Mutating a minibinder against an ESX-1 secretion-associated protein

The target is an ESX-1 secretion-associated protein from Amycolatopsis taiwanensis.

Target sequence: MYVHLPTLDKVKKNLESNAANVTDQAVAMKRFDTEDATAVGGRYGGAVVFGSADSDTRALGAKYNDMLHILSLVGTVFGQSIADAAESLGKAREHYHRTDTALAGE

Starting binder sequence: MSSLEEMQEIAEEIKSDFKKVLREFEDIKVEYPDNPPEAEKAFLRVYRKFIKKNRRRFRKLKRLYEEELKR

Backbone model:
């Protein structure tokens, strides 16, 4: 298997950008959840999010907030996974650089 | 498609789906203010689909970059 270094560098940079974007979205979800928690009723006042005081509507609001929290954690994991892929391409590039006579381009 | 290009495509798909799930959650919140049981079903369906699809993408992304490390 061969590697074209300019393509590798481009893909690594694109992966870094995507990782940052996913992580930024995950942080934004966490901030939204935190802001909802500081509103009147907070997390236990989930009815504020759905606009009703009945127990089913409050339970749904709480479920919505729990799902946002879980999504934020998952987004952080996915962002890190993409960042790990970018780092791995950087390590592969270092290997190819050290064997520079084998890198006559394609 | 090269494995490098495939890694980039998978990352774009994850990013795109993450943005989409946020929009779908907001849409459900607006559409079902008076029907909590149906809203809950919709949230869970969206969440489960998102997790299942993106877990597969994550595993493939990991396999691809592990292959690049081996050369």
């Amino acid at each position: 298997m061969y590697v074209h270094l300019p393509t590798l560098d481009k893909v690594k940079k694109n992966l870094e950008s995507n990782a940052a974007n996913v992580t930024d979205q995950a942080v934004a979800m966490k901030r939204f959840d935190t802001e909802d928690a500081t509103a009147v009723g907070g997390r236990y006042g989930g009815a504020v999010v759905f606009g009703s005081a009945d127990s089913d509507t409050r339970a749904l609001g709480a479920k919505y907030n729990d799902m946002l929290h879980i999504l934020s954690l998952v987004g952080t994991v996915f962002g890190q996974s993409i960042a790990d892929a970018a780092e791995s391409l950087g390590k592969a590039r270092e290997h190819y650089h050290r064997t520079d006579t084998a890198l006559a381009g394609e | 498609m090269s494995s490098l290009e495939e890694m980039q495509e998978i990352a774009e798909e994850i990013k795109s789906d993450f943005k989409k799930v946020l929009r779908e959650f907001e849409d459900i919140k607006v559409e079902y203010p008076d029907n909590p049981p149906e809203a809950e079903k919709a949230f869970l369906r969206v969440y489960r689909k998102f997790i299942k699809k993106n877990r597969r993408r994550f595993r493939k992304l990991k396999r691809l970059y592990e292959e690049e490390l081996k050369r």

All structures here are predicted, and every binding outcome is computed from them rather than measured.

Q: What does F18P, in the binder's first helix, do to the starting design?

A: Predicted binding is weaker. F18 lies against target V22, Q25, A26, M29, L71 and G75, while the proline variant cannot be placed reliably. Proline removes the broad ring and a backbone hydrogen-bond donor, so it probably harms both the interface and the helix.

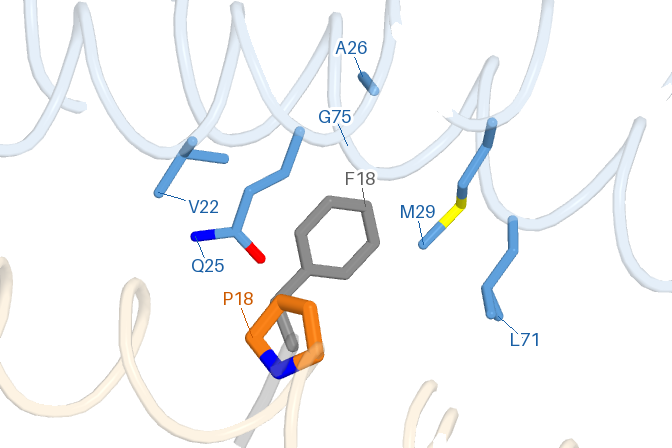
F18P overlaid on the earlier pose near target V22, Q25, M29 and L71, with the old side chain gray, the new one orange and target residues blue. These views use one predicted model apiece and draw its polar contacts as dashes; the discussion ignores those that don't recur across predictions.

Q: How does R55K, in the second helix, compare?

A: It is predicted to be neutral. Arginine and lysine both only graze target F78, so exchanging these positive side chains changes little. The starting design remains the current lead.

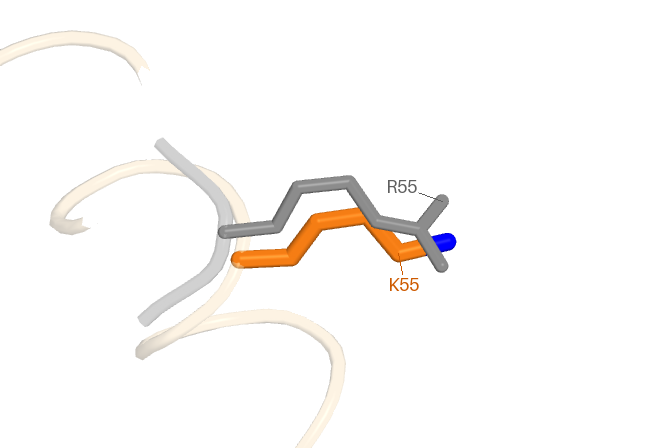
R55K, with no target residue close enough to draw.

Q: What follows from F43Y, also in the second helix?

A: The mutation is predicted to be deleterious and is dropped. Binder F43 rests against target F50, L60 and Y64. The variant's pose is uncertain, but tyrosine's added hydroxyl may lack room or a hydrogen-bond partner among these largely nonpolar neighbors.

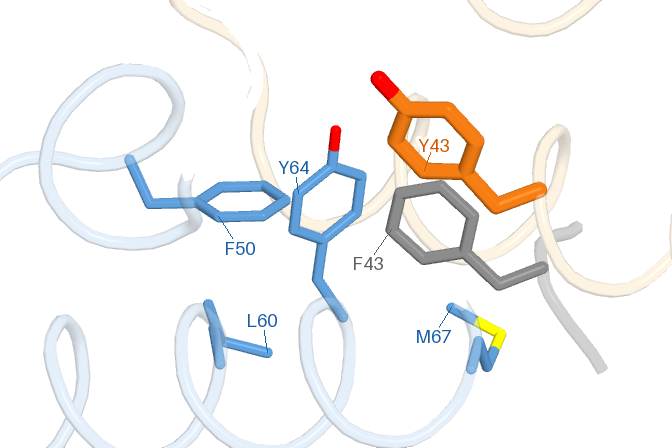
F43Y beside target F50, L60, Y64 and M67.

Q: What happens with K29D, late in the first helix?

A: Predicted binding weakens, so lysine stays. Binder K29 reaches target V49, F50 and Y64, contacts that its long hydrocarbon stem can supply. Aspartate is short and oppositely charged, and either difference could matter. No dependable pose is available to distinguish them.

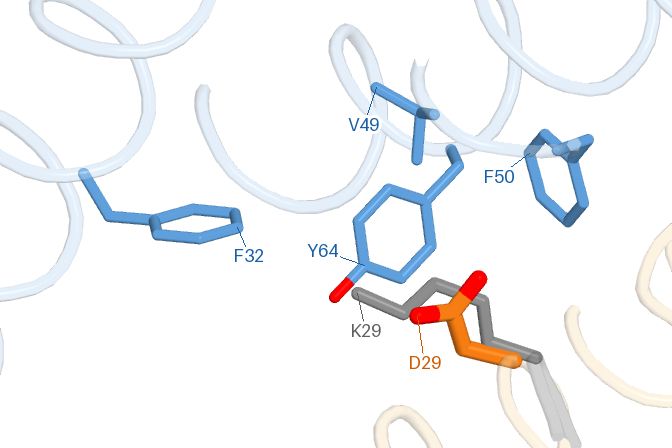
K29D overlaid on the earlier pose near target F32, V49, F50 and Y64.

Q: What is the effect of F25L, in the first helix?

A: Predicted binding is about the same, and the current lead stands. Binder F25 contacts target Y64, M67 and L68. Leucine keeps the hydrophobic character, which may suffice, although the model leaves this variant's placement in doubt.

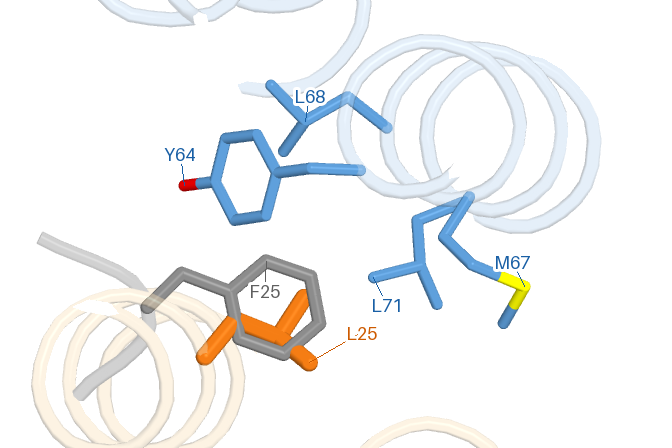
F25L beside target Y64, M67, L68 and L71.

Q: And F25R at the same position?

A: Arginine is predicted to be deleterious and is not kept. No reliable pose emerges, but bringing a charge to the nonpolar patch around target M67 and L68 would plausibly cost hydration with little in return.

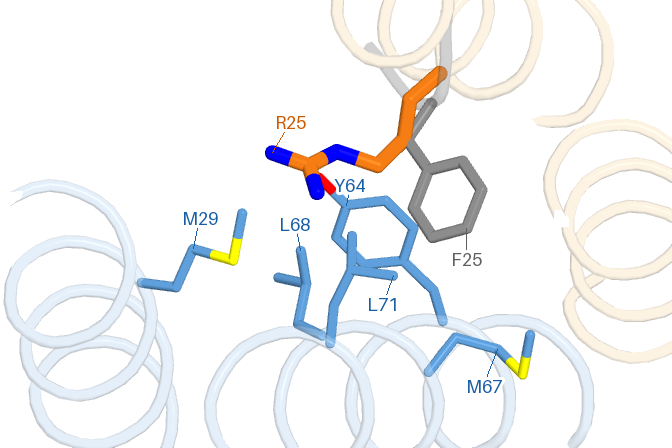
F25R overlaid on the earlier pose near target Y64, M67, L68 and L71.

Q: What about F25M?

A: The prediction is neutral, leaving F25 in place. Methionine keeps the contact with target Y64 and trades M67 and L68 for L71, which binder V21 stops touching. Together with leucine, this suggests that the site accepts hydrophobic side chains without a ring.

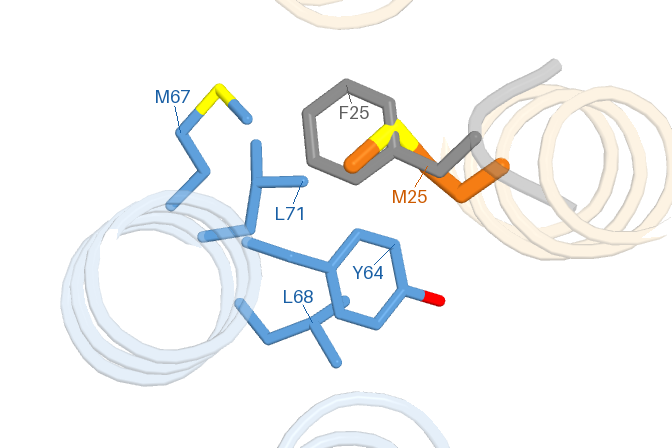
F25M beside target Y64, M67, L68 and L71.

Q: How does A11H, in the first helix, fare?

A: Predicted binding is weaker, so alanine is retained. Binder A11 sits against target N18 and I82, and a methyl group making contacts implies that the helices run close together. Histidine is probably too bulky, though its pose is unresolved.

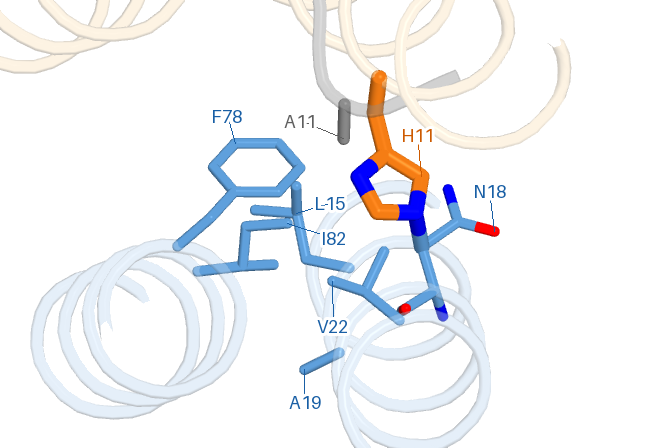
A11H beside target L15, N18, V22, F78 and I82.

Q: What does F18V do?

A: It is predicted to be deleterious and is set aside. The variant has no trustworthy placement, but valine seems too short to span target V22, M29 and L71 as phenylalanine does. Its branching near the backbone also suits helices poorly.

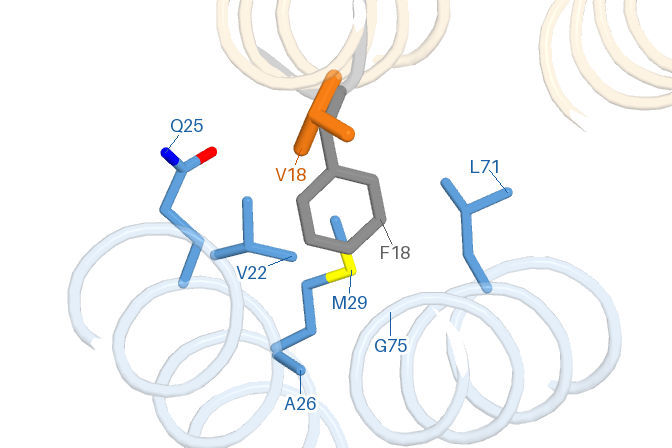
F18V overlaid on the earlier pose near target V22, Q25, M29 and L71.

Q: What comes of L44E, in the second helix?

A: Predicted binding is much stronger, and this variant becomes the current lead. Leucine only brushes target M67, and glutamate makes no steady target contact. Elsewhere, binder F43 gains target K63 and loses F50, binder F58 gains target I82, and binder L4 loses target V11. These shifts do not explain so large a gain. A polar residue may simply suit an exposed position better.

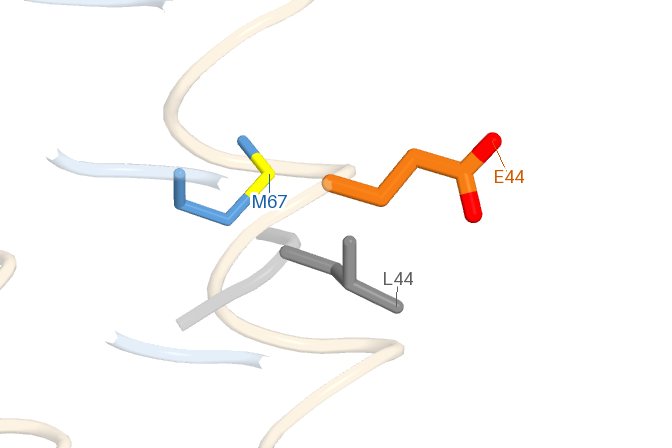
L44E beside target M67.

Q: With E44 in place, what does F25Y do?

A: The mutation is predicted to be strongly deleterious, so F25 stays. In the current lead its ring meets target M67 and L71, whereas the tyrosine variant finds no convincing pose. Burying a hydroxyl there is probably costly, which fits the tolerance of leucine and methionine and the penalty for arginine.

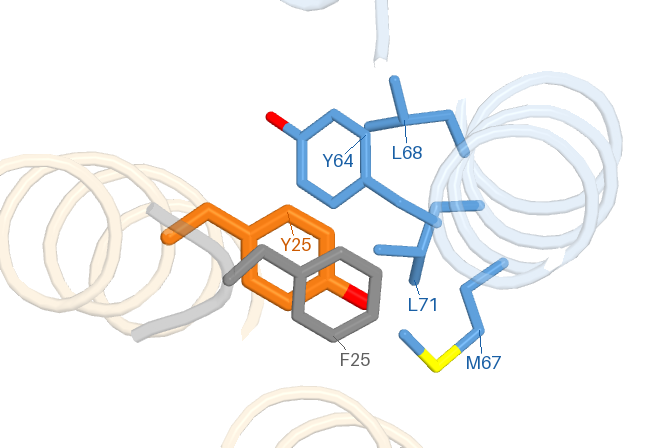
F25Y beside target Y64, M67, L68 and L71.

Q: How does P36A, at the start of the second helix, compare?

A: Predicted binding is essentially unchanged, and the mutation is not adopted. Alanine keeps proline's contacts with target A59 and L60 but loses D56, while binder F43 picks up target L60. The proline ring appears dispensable.

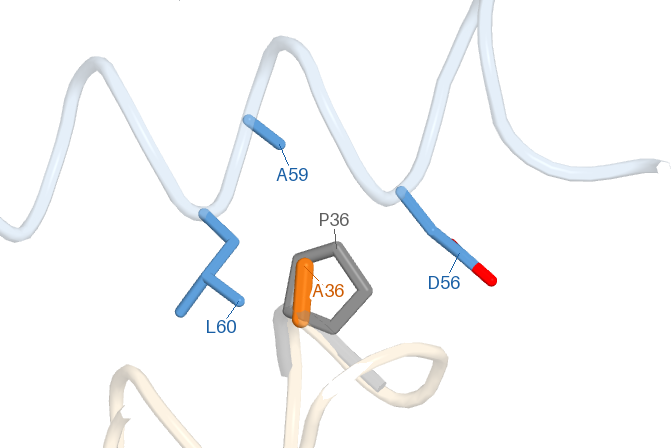
P36A beside target D56, A59 and L60.

Q: What is the result of K29R?

A: It is predicted to be beneficial and joins the current lead. Lysine touches target F50 and Y64, and arginine keeps only Y64. The hydrogen bond to target N14 also passes from binder Q8 to E12. The contacts offer no clear explanation, though arginine preserves the length and positive charge that aspartate lacks, and its flat end can lie well against an aromatic ring.

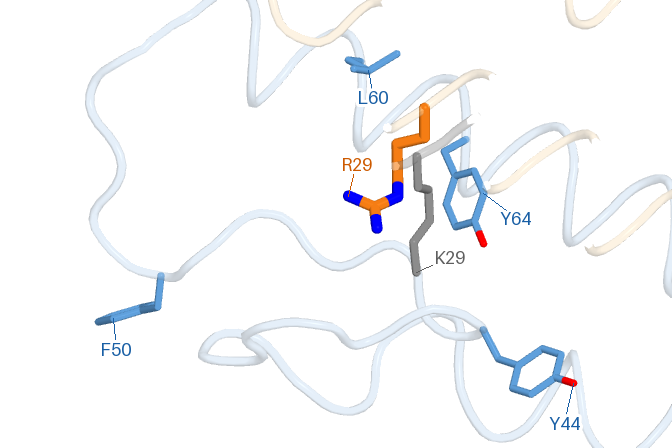
K29R beside target Y44, F50, L60 and Y64.

Q: What does F58L, in the second helix, do?

A: Predicted binding is stronger, and L58 is carried forward. Leucine keeps target F78 and S81 but gives up I82, which binder A11 and L61 now touch. Binder F43 also gains target L60. The smaller side chain may let both binder helices settle more closely around target I82.

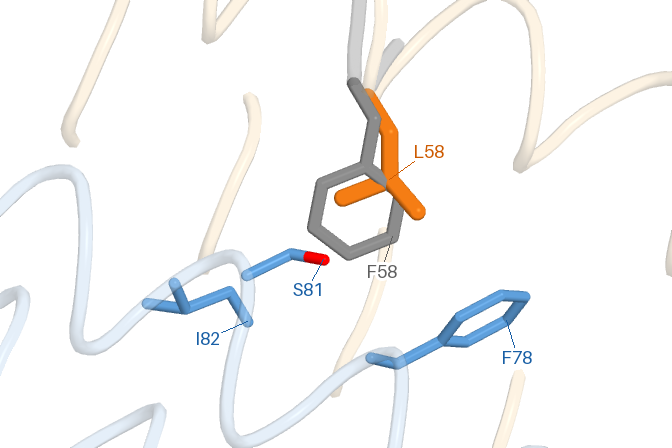
F58L beside target F78, S81 and I82.

Q: What happens with L58F/E68V, both in the second helix?

A: The pair is predicted to be deleterious, so the current lead stands. Binder F58 regains target I82, while binder A11 and L61 lose it. V68 keeps the contact with target L89 and the backbone hydrogen bond to Y96, but cannot form glutamate's side-chain bond to that tyrosine. Binder L69 also loses target S88. Undoing F58L could account for the decline, so the effect of E68V alone is unknown.

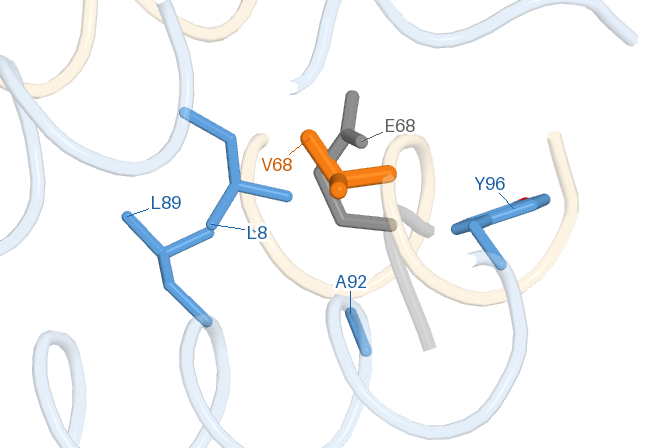
E68V beside target L8, L89, A92 and Y96.

Q: What about Y32F, in the loop between the binder's helices?

A: It is predicted to be neutral, and tyrosine stays. Either ring lies at the edge of contact with target L60, so the hydroxyl seems to contribute little.

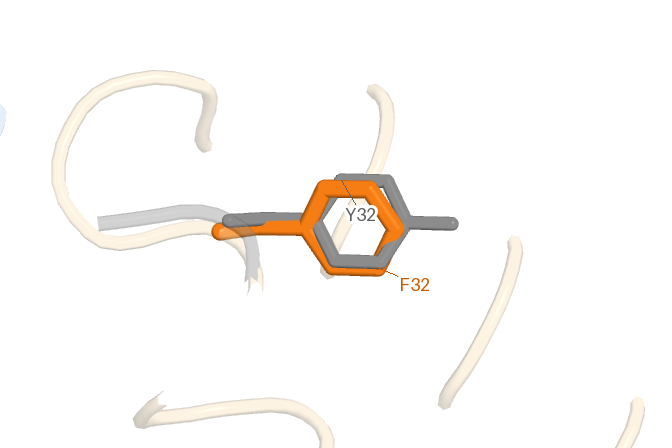
Y32F, with no target residue close enough to draw.

Q: How does L22R/P36L, with one mutation in each helix, fare?

A: Predicted binding is stronger, and both mutations enter the current lead. Binder R22 touches target M29 as leucine did, presumably through its hydrocarbon stem. At position 36, proline's contacts with target D56 and A59 give way to leucine's with A59 and L60, a reasonable hydrophobic match. Binder R29 and F43 lose target L60, and the salt bridge between binder E40 and target K63 disappears. Neither mutation is tested alone, so the gain belongs to the pair.

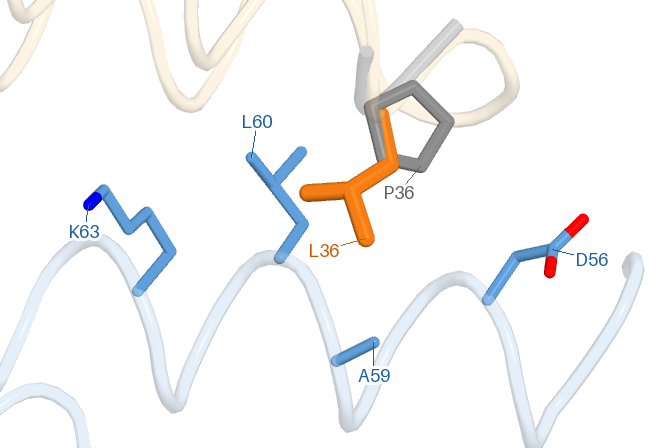
P36L beside target D56, A59, L60 and K63.

Q: What is the effect of A11S?

A: Predicted binding barely moves, and A11 remains. Serine keeps the contacts with target N18 and I82 and adds a hydrogen bond to N18. That bond may only repay the cost of taking the hydroxyl out of water. Set beside histidine, the result suggests that small size is what matters.

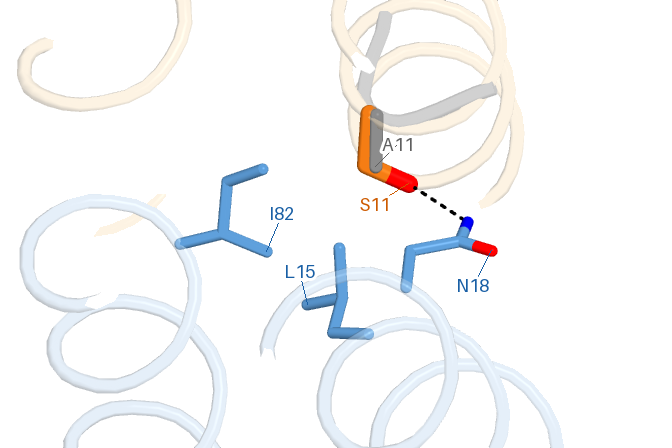
A11S beside target L15, N18 and I82.

Q: What follows from I14F/F18M, both in the first helix?

A: This variant is predicted to be deleterious and is discarded. Binder F14 keeps target F78, loses I82 and reaches V22, V74 and G75. Binder M18 retains target Q25, A26 and G75 but loses V22, M29 and L71. Elsewhere, binder I10, F25 and R29 gain contacts, while L4, L36 and F43 lose some. The ring at 14 may be a poor substitute for the one at 18, but the two effects cannot be separated.

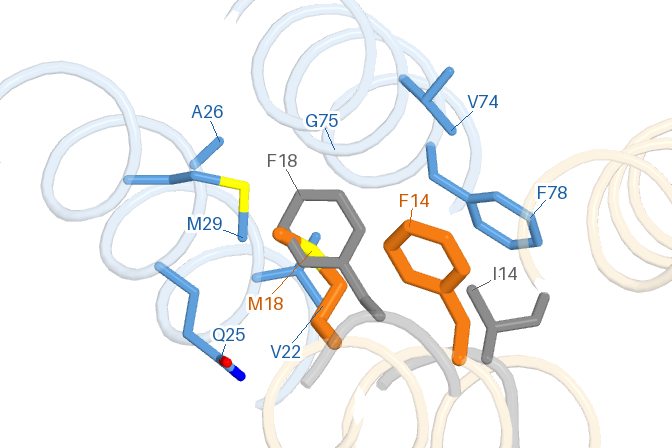
I14F/F18M beside target V22, Q25, A26, M29, V74, G75 and F78.

The best design overall carries L22R/K29R/P36L/L44E/F58L. Its predicted binding is much stronger than that of the starting design, and its interface is modelled with confidence.

Final binder sequence: MSSLEEMQEIAEEIKSDFKKVRREFEDIRVEYPDNLPEAEKAFERVYRKFIKKNRRRLRKLKRLYEEELKR

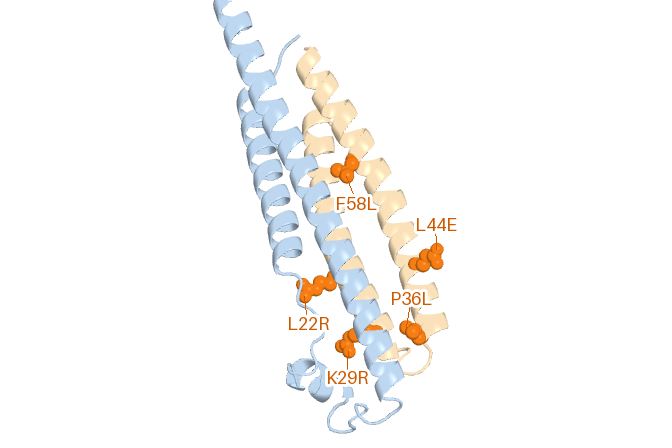
The final complex, with the target pale blue, the binder pale orange and side chains that differ from the start as orange spheres.

The predictions favor two binder helices presenting a long, mostly hydrophobic face to the target. At its core, binder F18 spans target V22, M29 and L71, while F25 and F43 meet target Y64 and M67. Phenylalanine is preferred at 18 and 43, and position 25 also tolerates leucine or methionine. Binder I14, Y47 and F50 extend this face toward target V74, F78 and I82.

Near target I82, the models favor a small residue at 11 and leucine over phenylalanine at 58. At the margins, they favor arginine at 29 beside target Y64, glutamate over leucine at 44, and R22 together with L36. Hydrogen bonds run from binder E12 and K15 to target N18, from E26 to target Y64 and from E68 to target Y96, though none is tested alone.

The predictions argue against proline or valine at 18, tyrosine at 25 or 43, arginine at 25, histidine at 11 and aspartate at 29. They favor keeping the core nonpolar and closely fitted, with charged groups at its edges.